The binder covers the face of a sheet and its bordering loops on a DUF5043 domain-containing protein from Bacteroides. The strands present a mixture of hydrophobic and charged side chains, and the loops add aromatic residues, a methionine and backbone groups available for hydrogen bonding.

The target sequence is: MLFCAFYLSAQTYYYTTNKTFTESGYTYQCDVQPSDLVRLYNKENQLTYAKWLFKDTGKEPPMSYNINDVEEDTWTKRKCYSIINEAFSNAEKQRMKGRELGICLYIDSDTGKVIEVDFDFLSTEPFATIPVSVYRKIELELKKNIWFVPTAEGKKMNFLIRMWSQEIGATLTAD

The variants are ranked in a series that begins with a helical minibinder of 78 residues: MLTKEQEKFVDIVVKELAELYQKGVPDNFMKKTVYNLNVLIRLKGDYDELKNAILEKLKENYGEEYYEYFKELFKEVE

The predicted pose of the binder on its target:
């Protein structure tokens, strides 16, 4: 017997409107744009909408300003990918095929520690069916396990940013 | 030639970007926004065609200042 009610067993979409998620021990915020782009972040985050500035002058650099703000390494990208890939079940990964999760790290420009994390996806994508607790766990794992070494140029800024998009389970060598 | 659905998407994105620009949001926020929108643009169709449609509509509706700003921004995130 085929399961003819497939469309009636719809996934819950958690991030369809601007909403605060009050959980046990943490609070998350999603901000939803007219394009359906969702920004999902810890409500305690200070940097999601903050200006990127030179510390000494308080001025924004030009848009084309490009610096080597952290020392290059061979591990942070791979570990970031691993943390995120391991956060989703096989069933969730199957739903997410061909779609990319946006991740942004905010980095303390003096210490190189990851201090804030936020996520971007569409309110209509499979990422929107994932409970906020999974995103919270990713946030905590990234903050715990990822760090950078700021350069002298990086230390001039009020914070540093690393952002990327990632297809889950189809990583660098996951053929 | 854009489909009706693609034209509606372009109109939505143009208005969203213009409103953010008018609010004076930081350049790094706008850069992140366009970075993530580029993923969506590629899902909706041919990237260059849709990007150019967005830029031309920004110019038509809001003028050269908006066109030049977002043209540079798309270039910086590509």

Every structure described here, and every gain, loss or neutral effect, is computed rather than measured. Each trial is compared with the parent sequence, meaning the best design up to that point.

Y35N, when placed in the parent sequence, shifts predicted binding very unfavorably. In helix 2 of the binder, Y35 lies against target M163 and W164 and hydrogen-bonds to the backbone of S165. With asparagine, the binder can no longer be placed reliably on the target, which suggests that a small polar side chain cannot replace the ring on this strand.

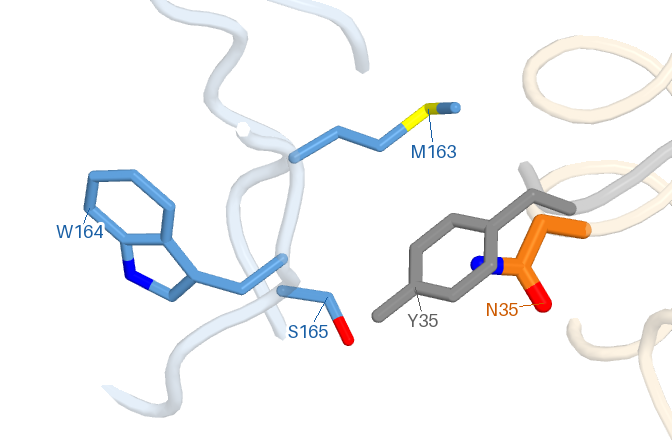
Y35N is shown with target M163, W164 and S165, with the old side chain gray, the new one orange and the target residues blue. The close-ups each come from a single predicted structure, whose polar contacts are dashed; only those that persist from model to model count as bonds in the text.

Our model estimates that D27E and L43V together diminish binding. Binder D27 hydrogen-bonds through its backbone to target E60, whereas E27 has no stable partner. Binder position 43 moves from target R99 to D69 as the whole binder adopts a different pose. Neither mutation can be blamed alone.

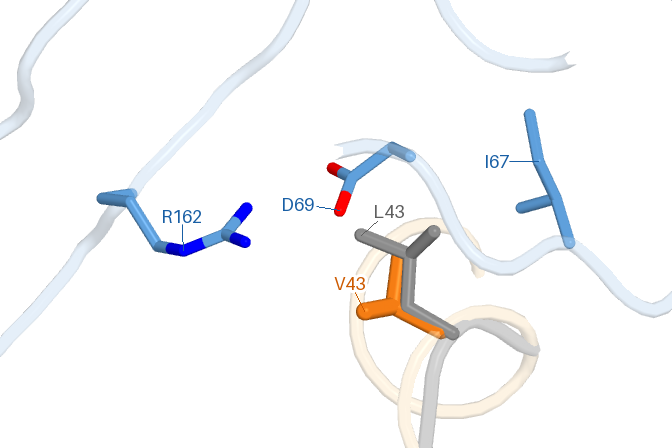
L43V is shown with target I67, D69 and R162, with the old binder superimposed on the new pose.

The predicted effect of E76K on binding, judged against the parent sequence, is a reduction. E76, in helix 4, rests against target M63 and S64, which the lysine only grazes. Although some contacts form elsewhere, binder K31 loses its hydrogen bond to target M63, and binder K32 its salt bridge to target D120. The cost may therefore extend beyond the mutated site.

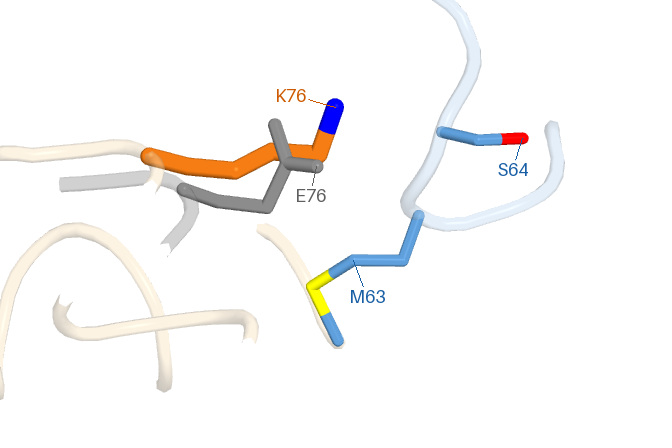
E76K is shown with target M63 and S64.

Introduced together, L20H and L40A shift predicted binding very favorably, and both are carried forward. L20 in helix 1 has no persistent target contact, but histidine hydrogen-bonds to target Q33. In helix 2, alanine keeps the leucine's contact with target L122 using less bulk, and binder K32 gains a hydrogen bond to target Y106. Added polar bonding and an easier fit are both plausible causes, which this trial cannot separate.

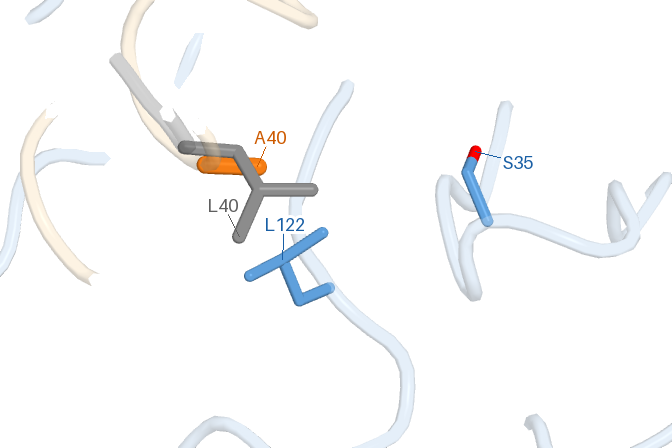
L40A is shown with target S35 and L122.

The model estimates that L73V boosts binding, so it joins the parent sequence. Both side chains contact target M63 from helix 4, but with valine present, binder L37 also meets the target's own L37. The shorter hydrophobic residue may let the helices settle more closely onto the sheet.

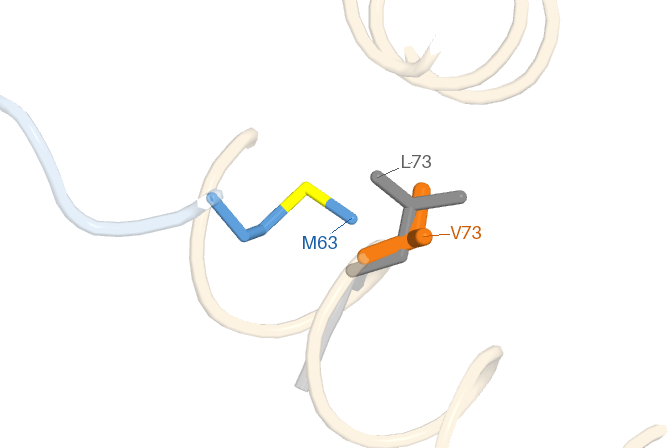
L73V is shown with target M63.

The computed effect of binder L37K is a large reduction in binding. This helix 2 position exchanges its nonpolar contact with target L37 for hydrogen bonds to target Q33 and S35, while the packing of binder E16 shifts from Q33 to S35. The new bonds probably fail to repay the cost of partly burying a charge.

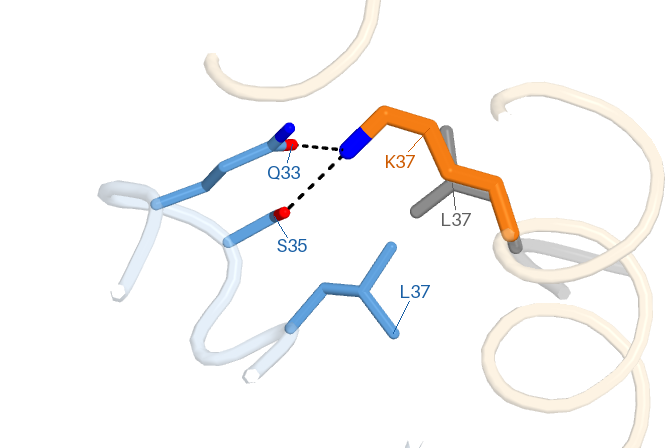
Binder L37K is shown with target Q33, S35 and L37.

Placing N28H in the parent sequence leaves predicted binding about where it was, and the mutation is not kept. N28, early in helix 2, hydrogen-bonds to the backbone of target A50 and W52, and histidine retains only the A50 bond. Binder P26 and F29 gain packing along target T48 to A50, perhaps offsetting the hydrogen bonds lost here and elsewhere.

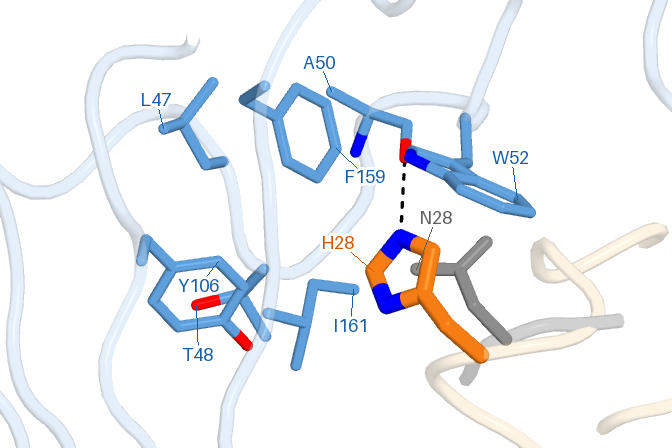
N28H is shown with nearby target residues, including A50, W52 and I161.

By our model's estimate, I12L with E16R greatly diminishes binding. In the parent's helix 1, I12 lies against target P34 and S35, and E16 hydrogen-bonds to both the side chain and backbone of S35. The variant binds in a different modelled pose, with L12 disengaged and R16 forming a salt bridge to target D120. Losing the hold around S35 is a likely cause, although the individual contributions are unresolved.

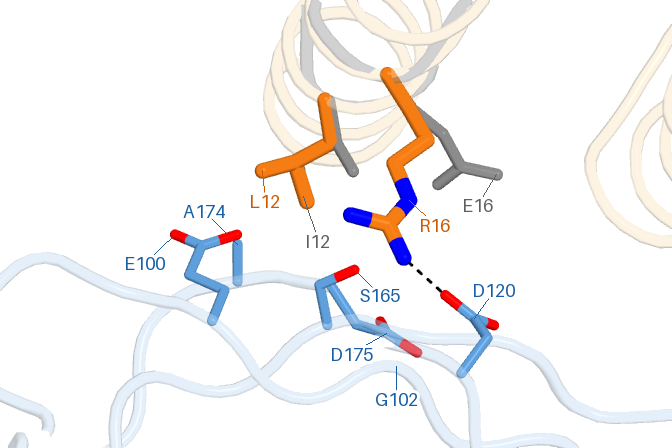
I12L and E16R are shown with target residues including E100, D120 and S165, with the old binder superimposed on the new pose.

Judged against the parent sequence, the predicted effect of L43R is neutral, and leucine stays. Both residues contact target R99 from helix 2. Arginine adds a salt bridge to target E125 and a hydrogen bond to the backbone of G98, but repulsion from the similarly charged R99 may cancel these gains.

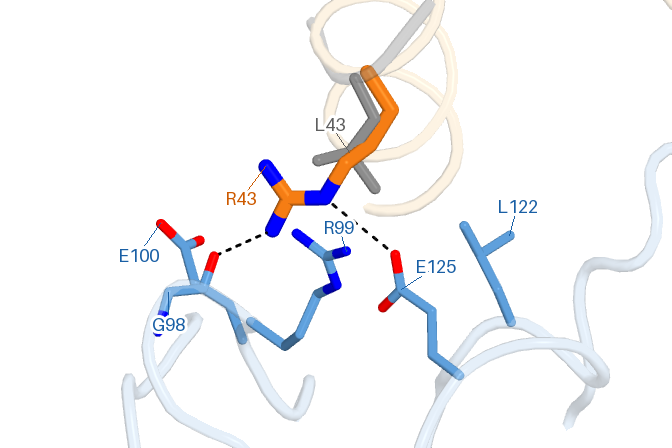
L43R is shown with target residues including G98, R99 and E125.

K32R and E72R, added together, leave computed binding essentially unchanged, and neither is retained. Like the lysine in helix 2, R32 contacts target C104 and M163, hydrogen-bonds to Y106 and pairs with D118, and it also bridges to D120. In helix 4, however, R72 only brushes target M63, against which E72 rests, and binder H20 loses its bond to target Q33. Opposing effects could be hidden in this result.

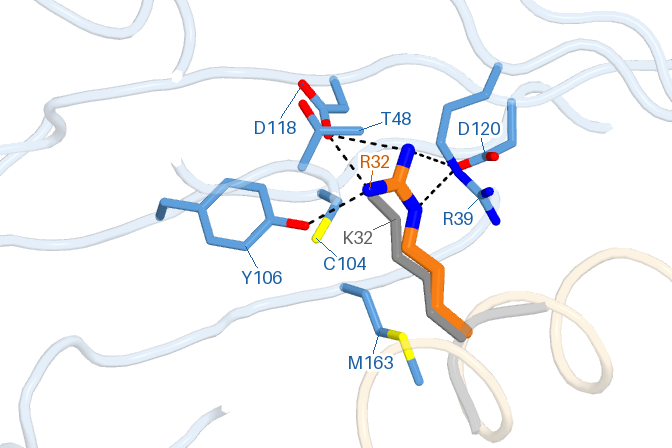
K32R is shown with target residues including Y106, D118 and D120.

Our model estimates that K31F does not appreciably change binding, so the parent stands. From helix 2, K31 lies along target M63 and hydrogen-bonds to its backbone. Phenylalanine keeps only the packing, which suggests that nonpolar contact can suffice here.

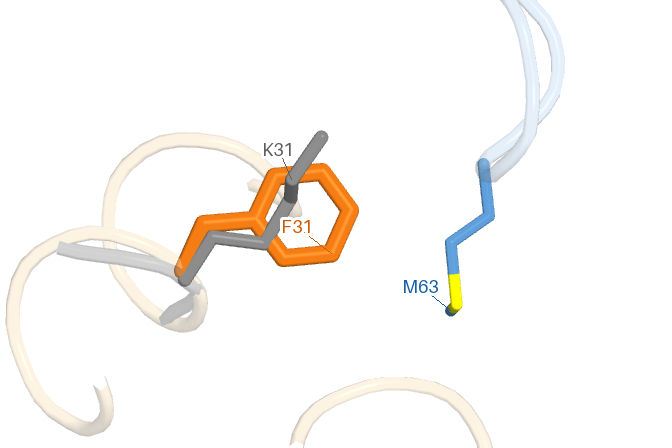
K31F is shown with target M63.

The effect of Y35D on predicted binding is a severe reduction. The tyrosine's contacts with target M163, W164 and S165 give way to a complex with no dependable arrangement. Like asparagine, aspartate is presumably too small and polar to cover this patch.

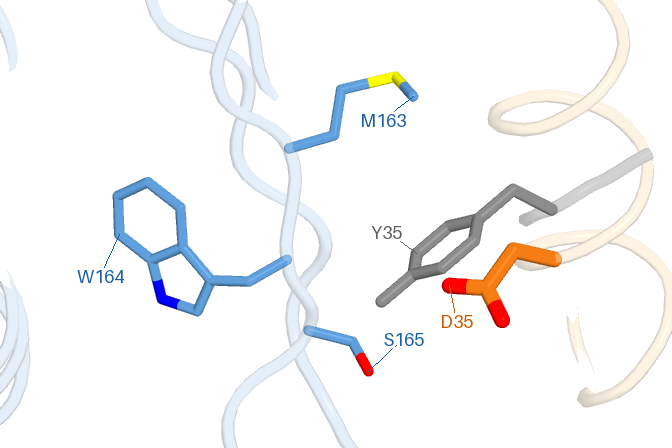
Y35D is shown with target M163, W164 and S165.

F29V, placed in the parent sequence, shifts predicted binding favorably and is carried forward. The phenylalanine in helix 2 touches target R39 and Y49, whereas valine touches only Y49, and neighboring binder N28 gains contact with target K51. Removing the ring may help this end of the helix fit against the target loop.

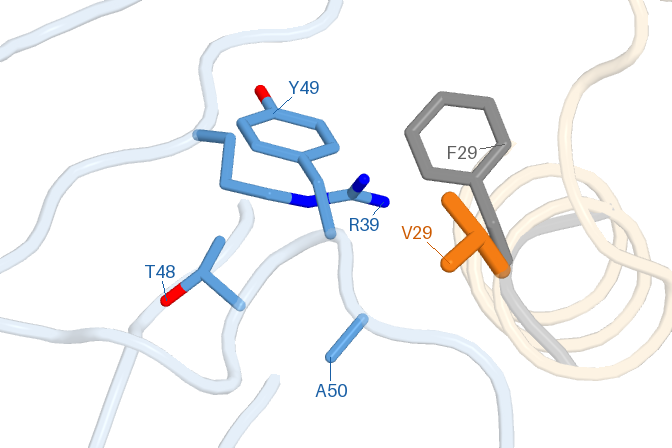
F29V is shown with target R39, T48, Y49 and A50.

The model finds binding little altered by K31L, which is not adopted. Leucine preserves the lysine's packing against target M63 but cannot make its hydrogen bond. As with phenylalanine, that bond appears dispensable when a hydrophobic side chain meets the methionine.

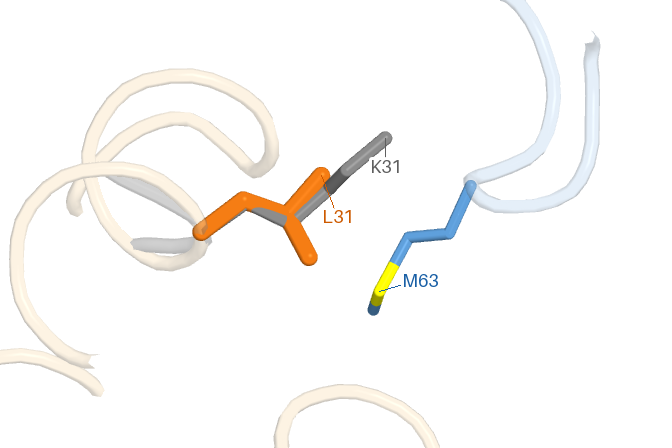
K31L is shown with target M63.

The computed effect of D27Y on binding is neutral, and aspartate remains. At the start of helix 2, tyrosine removes a negative charge near target E60 but gives up the backbone hydrogen bond to that residue. It bonds instead to the backbone of target M63, while binder K31 and V73 lose contact with the methionine. These exchanges seem to balance.

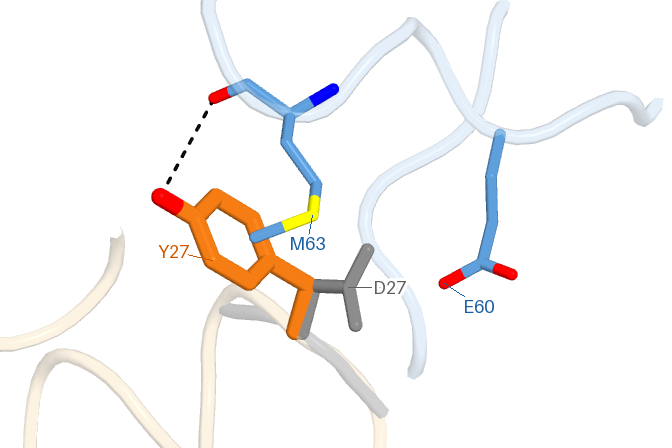
D27Y is shown with target E60 and M63.

D27A and Y35F, placed together in the parent sequence, leave predicted binding much as it was and are not kept. Binder A27 no longer touches target M63 but retains the bond to E60, which uses the binder's backbone. Binder F35 still covers target M163 and W164 without bonding to S165. Alongside Y35N and Y35D, this suggests that the ring matters more than the hydroxyl, although D27A could mask a cost.

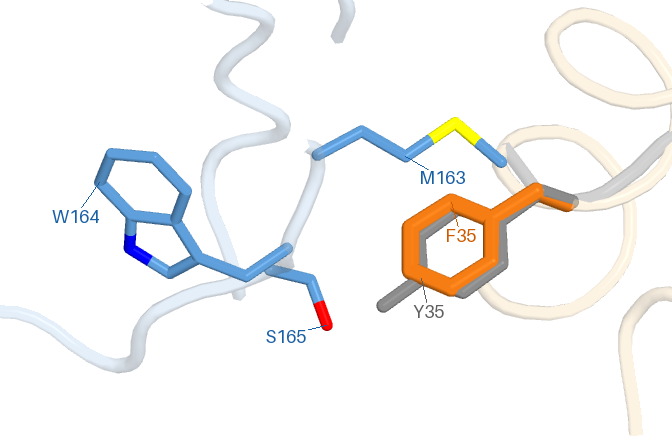
Y35F is shown with target M163, W164 and S165.

The best design overall carries L20H, F29V, L40A and L73V. It ranks far above the start in predicted binding, and its interface is modelled with confidence. Its sequence is: MLTKEQEKFVDIVVKELAEHYQKGVPDNVMKKTVYNLNVAIRLKGDYDELKNAILEKLKENYGEEYYEYFKEVFKEVE

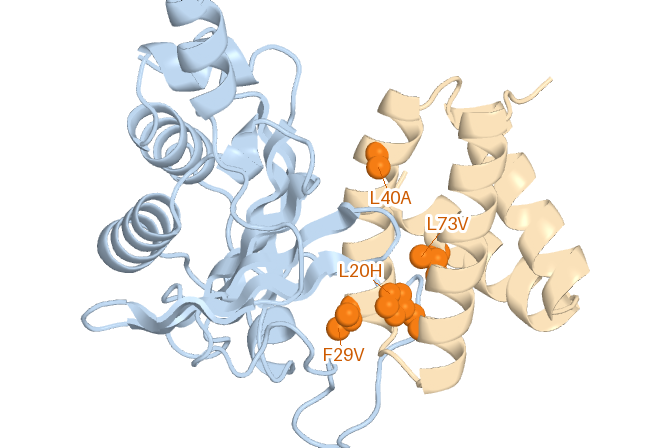
The final complex is shown with the target pale blue, the binder pale orange and the side chains that differ from the start as orange spheres.

For this target, the predictions favor a binder that lays helix 2 across the sheet, with an aromatic residue at position 35 over target M163 and W164 and a long, positively charged residue at 32 near target Y106 and D118. Helix 1 supports it with I12 and E16 along target Q33 to S35, and histidine at 20 is favored in combination with alanine at 40. Compact hydrophobic side chains suit binder positions 29 and 73, which face target Y49 and M63 respectively, while positions 27, 28, 31 and 43 tolerate some substitution without benefit. The predictions argue against small polar residues at binder position 35, lysine at 37 or 76, and the pairs D27E with L43V and I12L with E16R, both of which alter the pose. An added hydrogen bond or salt bridge is not enough by itself to improve predicted binding.